The starting design is a 67-residue helical minibinder set against RelE, an addiction module toxin from Campylobacterota.

Target: MTFKTTELFDKQAKKLSKKYKNLKNDLKLLIGDFESLHQSSTSIQKNLYKIRLANSNKNKGKSAGYRIYYYVKVEETTYLLTIYDKSDVEIIDEDLLIELIENL

Starting binder: EEELTPEEQFEFFMEVLDDFFDYIQNGGGDDDDDDDDDELNALIKALQNVEAMKEYLEKKRAKKKKQ

Modelled complex:
Amino acid sequence: MTFKTTELFDKQAKKLSKKYKNLKNDLKLLIGDFESLHQSSTSIQKNLYKIRLANSNKNKGKSAGYRIYYYVKVEETTYLLTIYDKSDVEIIDEDLLIELIENL
Amino acid sequence: EEELTPEEQFEFFMEVLDDFFDYIQNGGGDDDDDDDDDELNALIKALQNVEAMKEYLEKKRAKKKKQ
């Protein structure tokens, strides 16, 4: 399994990591166990998924943590599209997700 | 295909991801002036593209030898 990010994901991750110092470790756990954690992710549409990730900077579970949208392209590449924390809730525009996928 | 297996691409991506967050946490990219931050931009490109990832890591290995 190989991984790539979008520029949007990287800029969002940069902002979050300044607020949440342990984001690196949380994200590495997701990627290290991805095949297992992907089994429990929410399918949004074909090849597009949403997963919840615990924010270890908080003393709370996955429901209060990060949200990551990702796209699984054929041939084993996973694209990390967006990341946000639930406490900073923005409604994700599905048209934005489609645009990100089209620019892959 | 010739230089990177999927396992190597995964390992290299994880190394670049570490460097990305470490750079930011050590004060890199502090303000919104990201366009002038060559190190941050190299890290971002390396997360998005295998060729940029290879170039980033080759440069990192060369710097390590000089130190």

The binder's first helix lies across the target's N-terminal strand and neighbouring helices. An acidic loop passes target K14 and K18, and the second helix reaches target T5 through D10. Every structure and binding verdict here comes from computation, with nothing measured. Each mutant is made from, and compared with, the baseline, the best design so far. Substitutions are always in the binder.

Q: Binder F13 rests on target F3, K4 and T5, while Q48 touches target T6 and E7 and hydrogen-bonds to D10. Is F13L/Q48T predicted to be favourable?

A: No, strongly unfavourable. The mutant cannot be placed reliably. Both side chains shrink, so lost strand coverage or a lost hydrogen bond could be responsible.

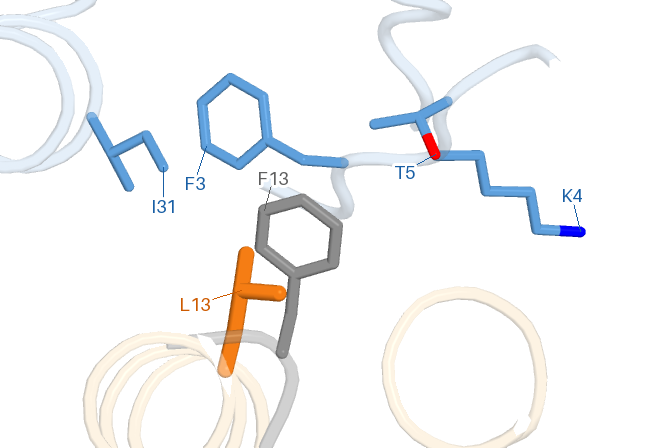
F13L beside target F3, K4, T5 and I31, with the old side chain gray, the new one orange and target residues blue. In every panel, a dashed line is a polar contact in that particular model; the text counts only contacts that most of the models share.

Q: Binder L17 touches target L27, I24 touches target K14 and K18, D34 pairs with target K14, and Q48 bonds to target D10. Does L17I/I24R/D34R/Q48M hurt or help predicted binding?

A: It hurts greatly, leaving no dependable pose. Arginines beside the target's lysines probably bring repulsion, and methionine cannot replace glutamine's hydrogen bond.

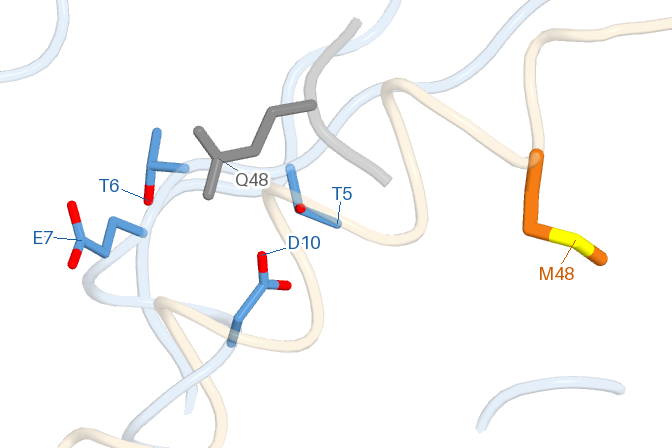
Q48M, laid onto the earlier pose, near target T5, T6, E7 and D10.

Q: Binder F10 lies against target F3 and I31, and Q48 bonds to target D10. Is predicted binding lost with F10I/Q48E?

A: Yes, it declines steeply, and the placement is uncertain. Glutamate would face acidic target E7 and D10, though the shorter isoleucine may also contribute.

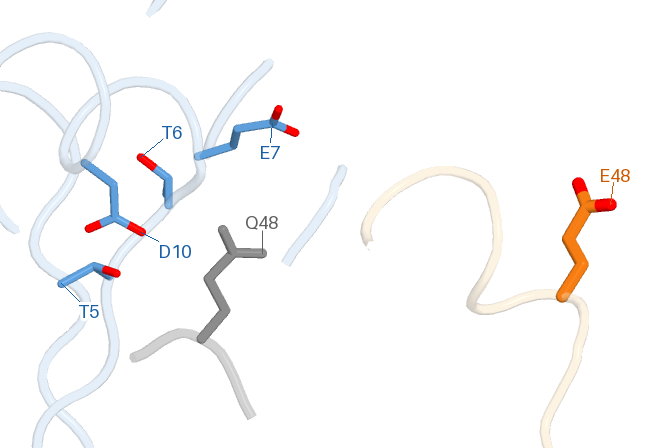
Q48E, laid onto the earlier pose, near target T5, T6, E7 and D10.

Q: Binder D18 and D22 form salt bridges with target K28 and K24, respectively. Is D18Q/D22Q predicted to be the better binder?

A: No, far worse, with no trustworthy pose. Glutamine is polar but uncharged, which suggests that at least one of these charges matters.

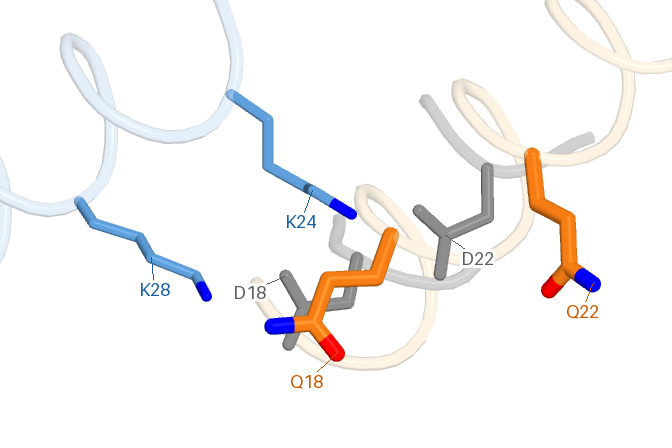
D18Q and D22Q with target K24 and K28.

Q: Binder Q25 hydrogen-bonds to the backbone of target K21, and L40 leans on target K14. What affinity change is expected for Q25K/L40F?

A: None to speak of, so the baseline stays. K25 makes no lasting contact, F40 still meets target K14, and binder F20 gains target A13. The hydrogen bond seems dispensable, unless the new packing offsets its loss.

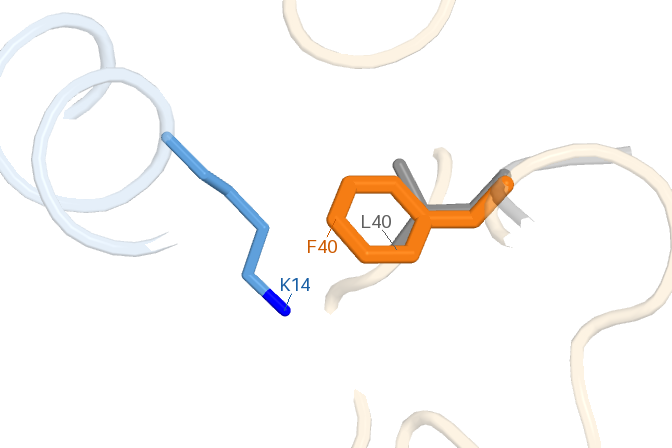
L40F beside target K14.

Q: Binder F13 covers the target strand, and I24 lies against target K14 and K18. Is F13L/I24P a favourable change in the model?

A: No, very unfavourable, and no pose is convincing. Proline lacks the backbone NH that a helix uses and may distort the first helix, but F13L is again a suspect.

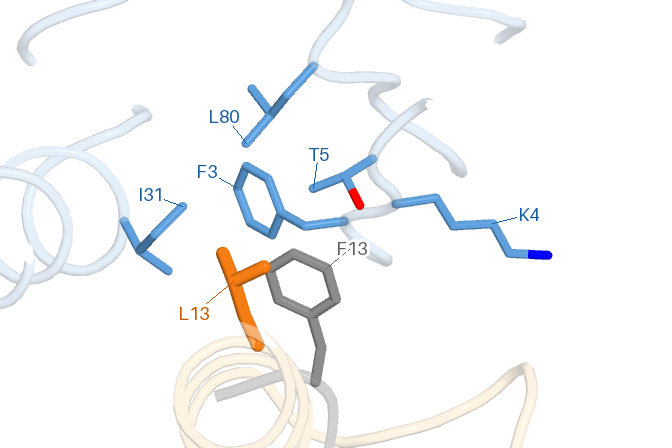
F13L among target F3, K4, T5, I31 and L80.

Q: Binder E3 has no steady contact, F10 touches target F3 and I31, I44 touches target D10, and V50 grazes target K4. Does E3N/F10K/I44M/V50T hurt or help predicted binding?

A: It helps, and this mutant becomes the baseline. K10 keeps the old packing and adds a hydrogen bond to the backbone of target I31, while the other new residues behave like their predecessors. Binder Q9 now bonds to the backbone of target F3, F13 reaches target I31, and D18 touches target K24. Lysine's greasy stem and polar tip plausibly suit this spot, although its contribution is not isolated.

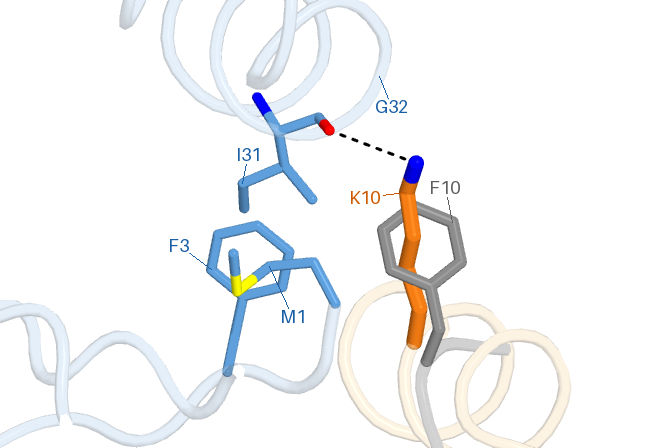
F10K near target M1, F3, I31 and G32.

Q: Binder F21 nestles among target A13, S17, L23, K24 and L27, and M44 touches target D10. Is predicted binding lost with F21T/M44Y?

A: No, it is preserved, and the baseline stands. T21 keeps only target K24, and binder D30 loses its salt bridge to target K18. Y44 spans target D10 and K11, while binder P6, F13 and L17 pick up target M1, L80 and L27, respectively. These gains may offset the missing ring.

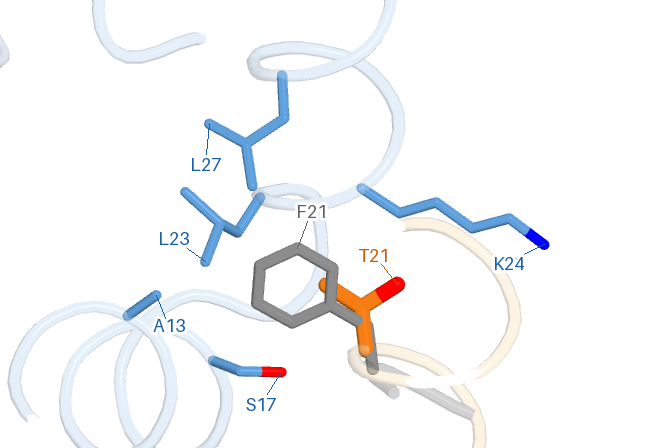
F21T with target A13, S17, L23, K24 and L27.

Q: Binder K10 and Q25 bond to the backbone at target I31 and K21, M14 touches target K28 and I31, and M44 touches target D10. Is K10F/M14F/Q25I/M44I predicted to bind better?

A: No, far worse. F10 adds target M1, F14 and I44 keep the same partners, and I25 only brushes target K21. Both hydrogen bonds vanish. Since Q25K was tolerated, the lost lysine bond or crowding by F14 seems the likelier cause.

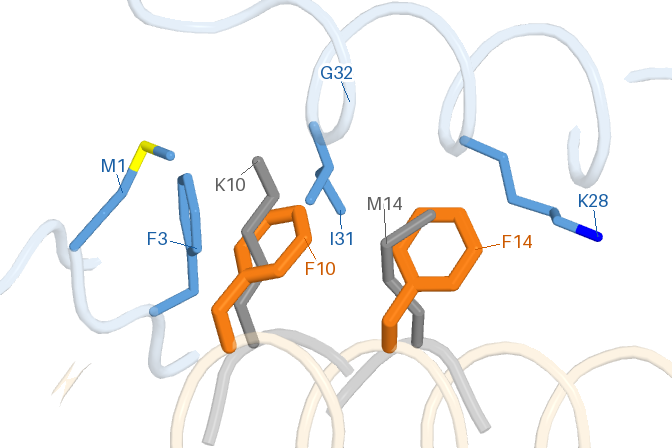
K10F and M14F near target M1, F3, K28, I31 and G32.

Q: Binder K10 and F13 both touch target F3 and I31, while D30 and D34 pair with target K18 and K14. What affinity change is expected for K10R/F13Y/D30E/D34I?

A: A large decrease, with no reliable pose. Isoleucine cannot form a salt bridge, and tyrosine's hydroxyl or arginine's bulkier tip may fit poorly.

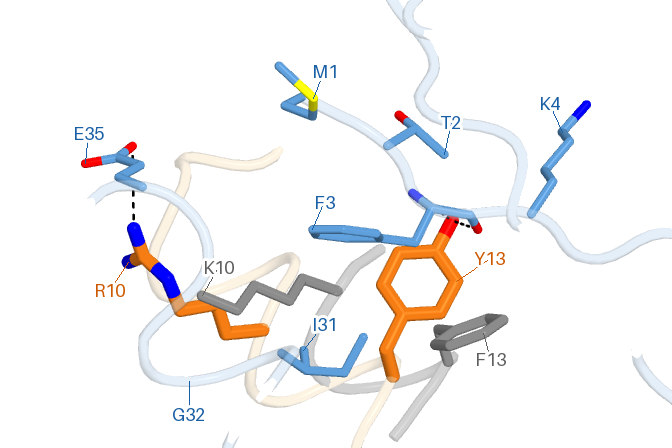
F13Y and K10R near target M1, T2, F3, K4, I31, G32 and E35.

Q: Binder E2, in the N-terminal tail, and N41, in the second helix, have no steady target contact. Is E2P/N41Q predicted to be favourable?

A: Yes, favourable, and it is carried forward. Neither new residue engages the target, though binder D34 now also nestles against target K14. The contacts explain little; glutamine's greater liking for helices might help.

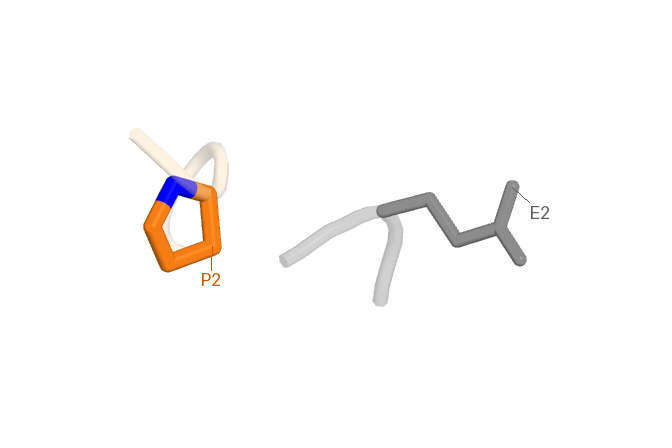
E2P, with the old binder laid onto the new pose and no target residue close enough to draw.

Q: Binder E1, at the N-terminus, and E55, in the third helix, make no lasting target contact. Does E1S/E55A hurt or help predicted binding?

A: It helps, giving a new baseline. Both positions remain out of contact, so the interface offers no explanation. Trimming this acidic binder's surplus charge is one possibility.

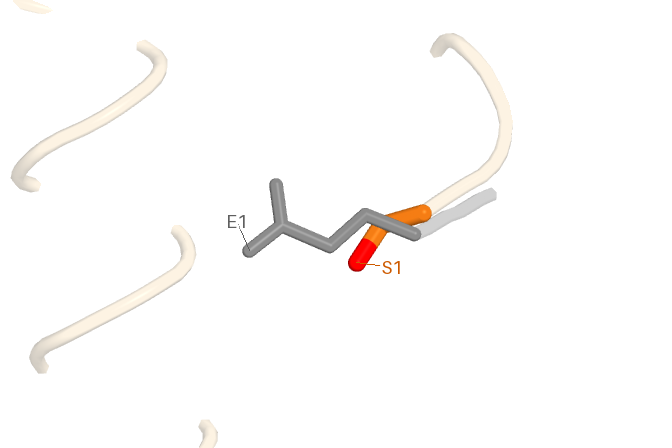
E1S, with no target residue close enough to draw.

Q: Binder P6 grazes target M1 and T2, F13 covers the target strand, M14 touches target K28 and I31, and L40 meets target K14. Is predicted binding lost with P6I/F13V/M14L/L40I?

A: Yes, it falls sharply, and the complex is uncertain. All the replacements are hydrophobic, so shape probably matters, perhaps especially the flat ring of F13.

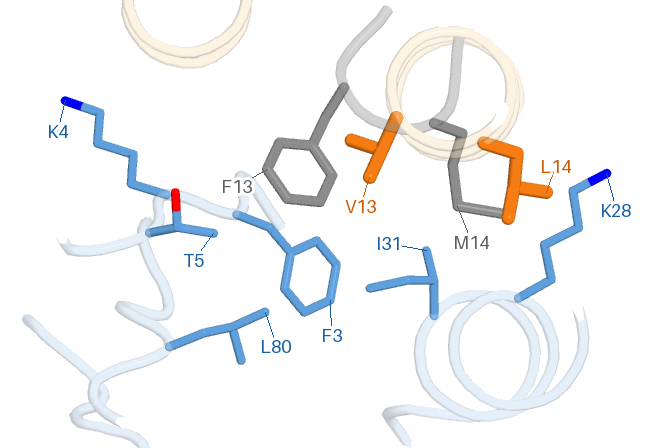
F13V and M14L near target F3, K4, T5, K28, I31 and L80.

Q: Binder I24 touches target K14 and K18, and L47 rests on target T5 with a backbone-to-backbone hydrogen bond. Is I24S/L47F predicted to be the better binder?

A: No, far worse. The pose shifts: S24 only skims target K14 and S17, F47 has no steady partner, and binder Q9 trades its backbone bond from target F3 to T2. Serine may be too small to cover the lysine stems, or phenylalanine too bulky beside the strand.

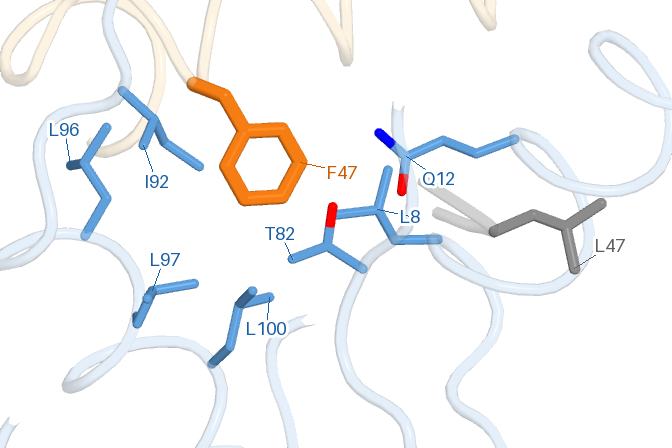
L47F, with the old binder laid onto the new pose, near target L8, Q12, T82, I92, L96, L97 and L100.

Q: Binder Q25 bonds to the backbone of target K21, and D31 in the loop has no steady contact. What affinity change is expected for Q25N/D31N?

A: Essentially none, and the baseline is kept. N25 merely brushes target S17 and K21, and N31 stays free. Again the Q25 bond looks optional.

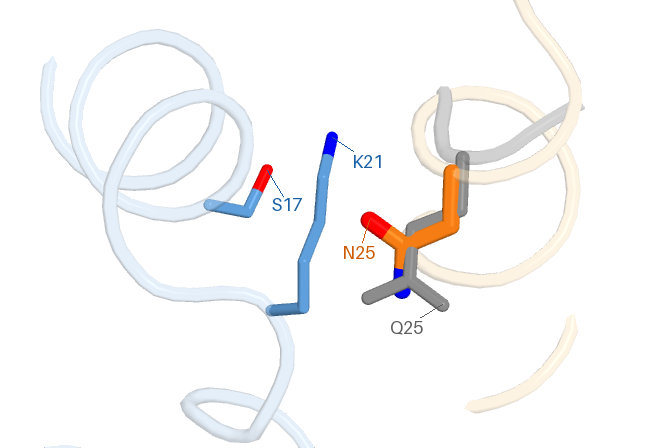
Q25N beside target S17 and K21.

Q: Binder D22 pairs with target K24, and I24 lies on target K14 and K18. Is D22Q/I24H a favourable change in the model?

A: No, strongly unfavourable. Q22 loses contact and H24 keeps only target K14. The binder shifts, and although K10 finds target E35, both K10 and Q9 lose their backbone bonds. The missing charge, poorer packing or both may loosen the first helix.

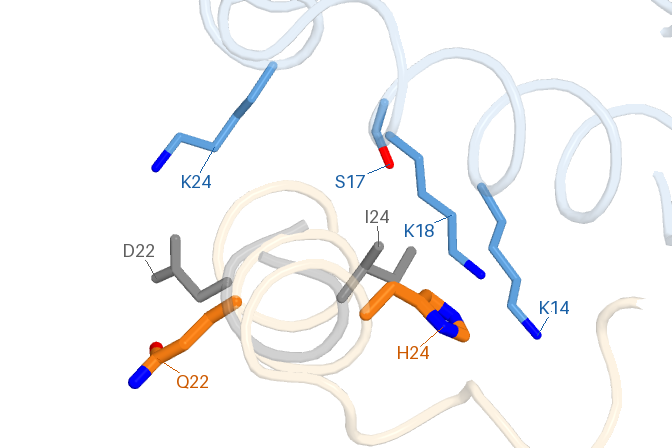
I24H and D22Q near target K14, S17, K18 and K24.

The best design overall carries E1S/E2P/E3N/F10K/N41Q/I44M/V50T/E55A. It has a confidently modelled interface and is predicted to bind far better than the start.

Final binder: SPNLTPEEQKEFFMEVLDDFFDYIQNGGGDDDDDDDDDELQALMKALQNTEAMKAYLEKKRAKKKKQ

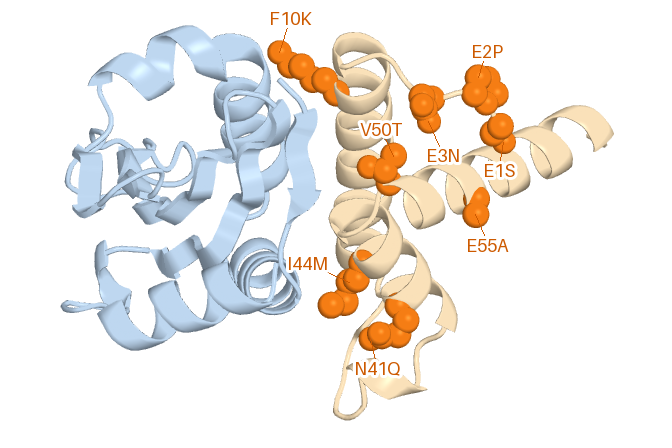
The final complex, with the target pale blue, the binder pale orange and side chains that differ from the start as orange spheres.

The predictions favour a binder that covers the target's strand and I31 with F13 and M14, while Q9, K10 and L47 hydrogen-bond to exposed target backbone. They favour acids at binder positions 18, 22, 30 and 34 facing target K28, K24, K18 and K14, a branched hydrophobe like I24 across the lysine stems, and neutral, polar Q48 beside target D10. Binder positions 21, 25, 40 and 44 appear more forgiving, and shedding acids away from the interface may help.

The changes to avoid are removing the paired acids, placing arginine near the target's lysines, putting proline in the first helix, and replacing F13, I24 or Q48. Every mutant altering one of those three is predicted to bind far worse, though each carries other substitutions, so the individual roles remain inferences.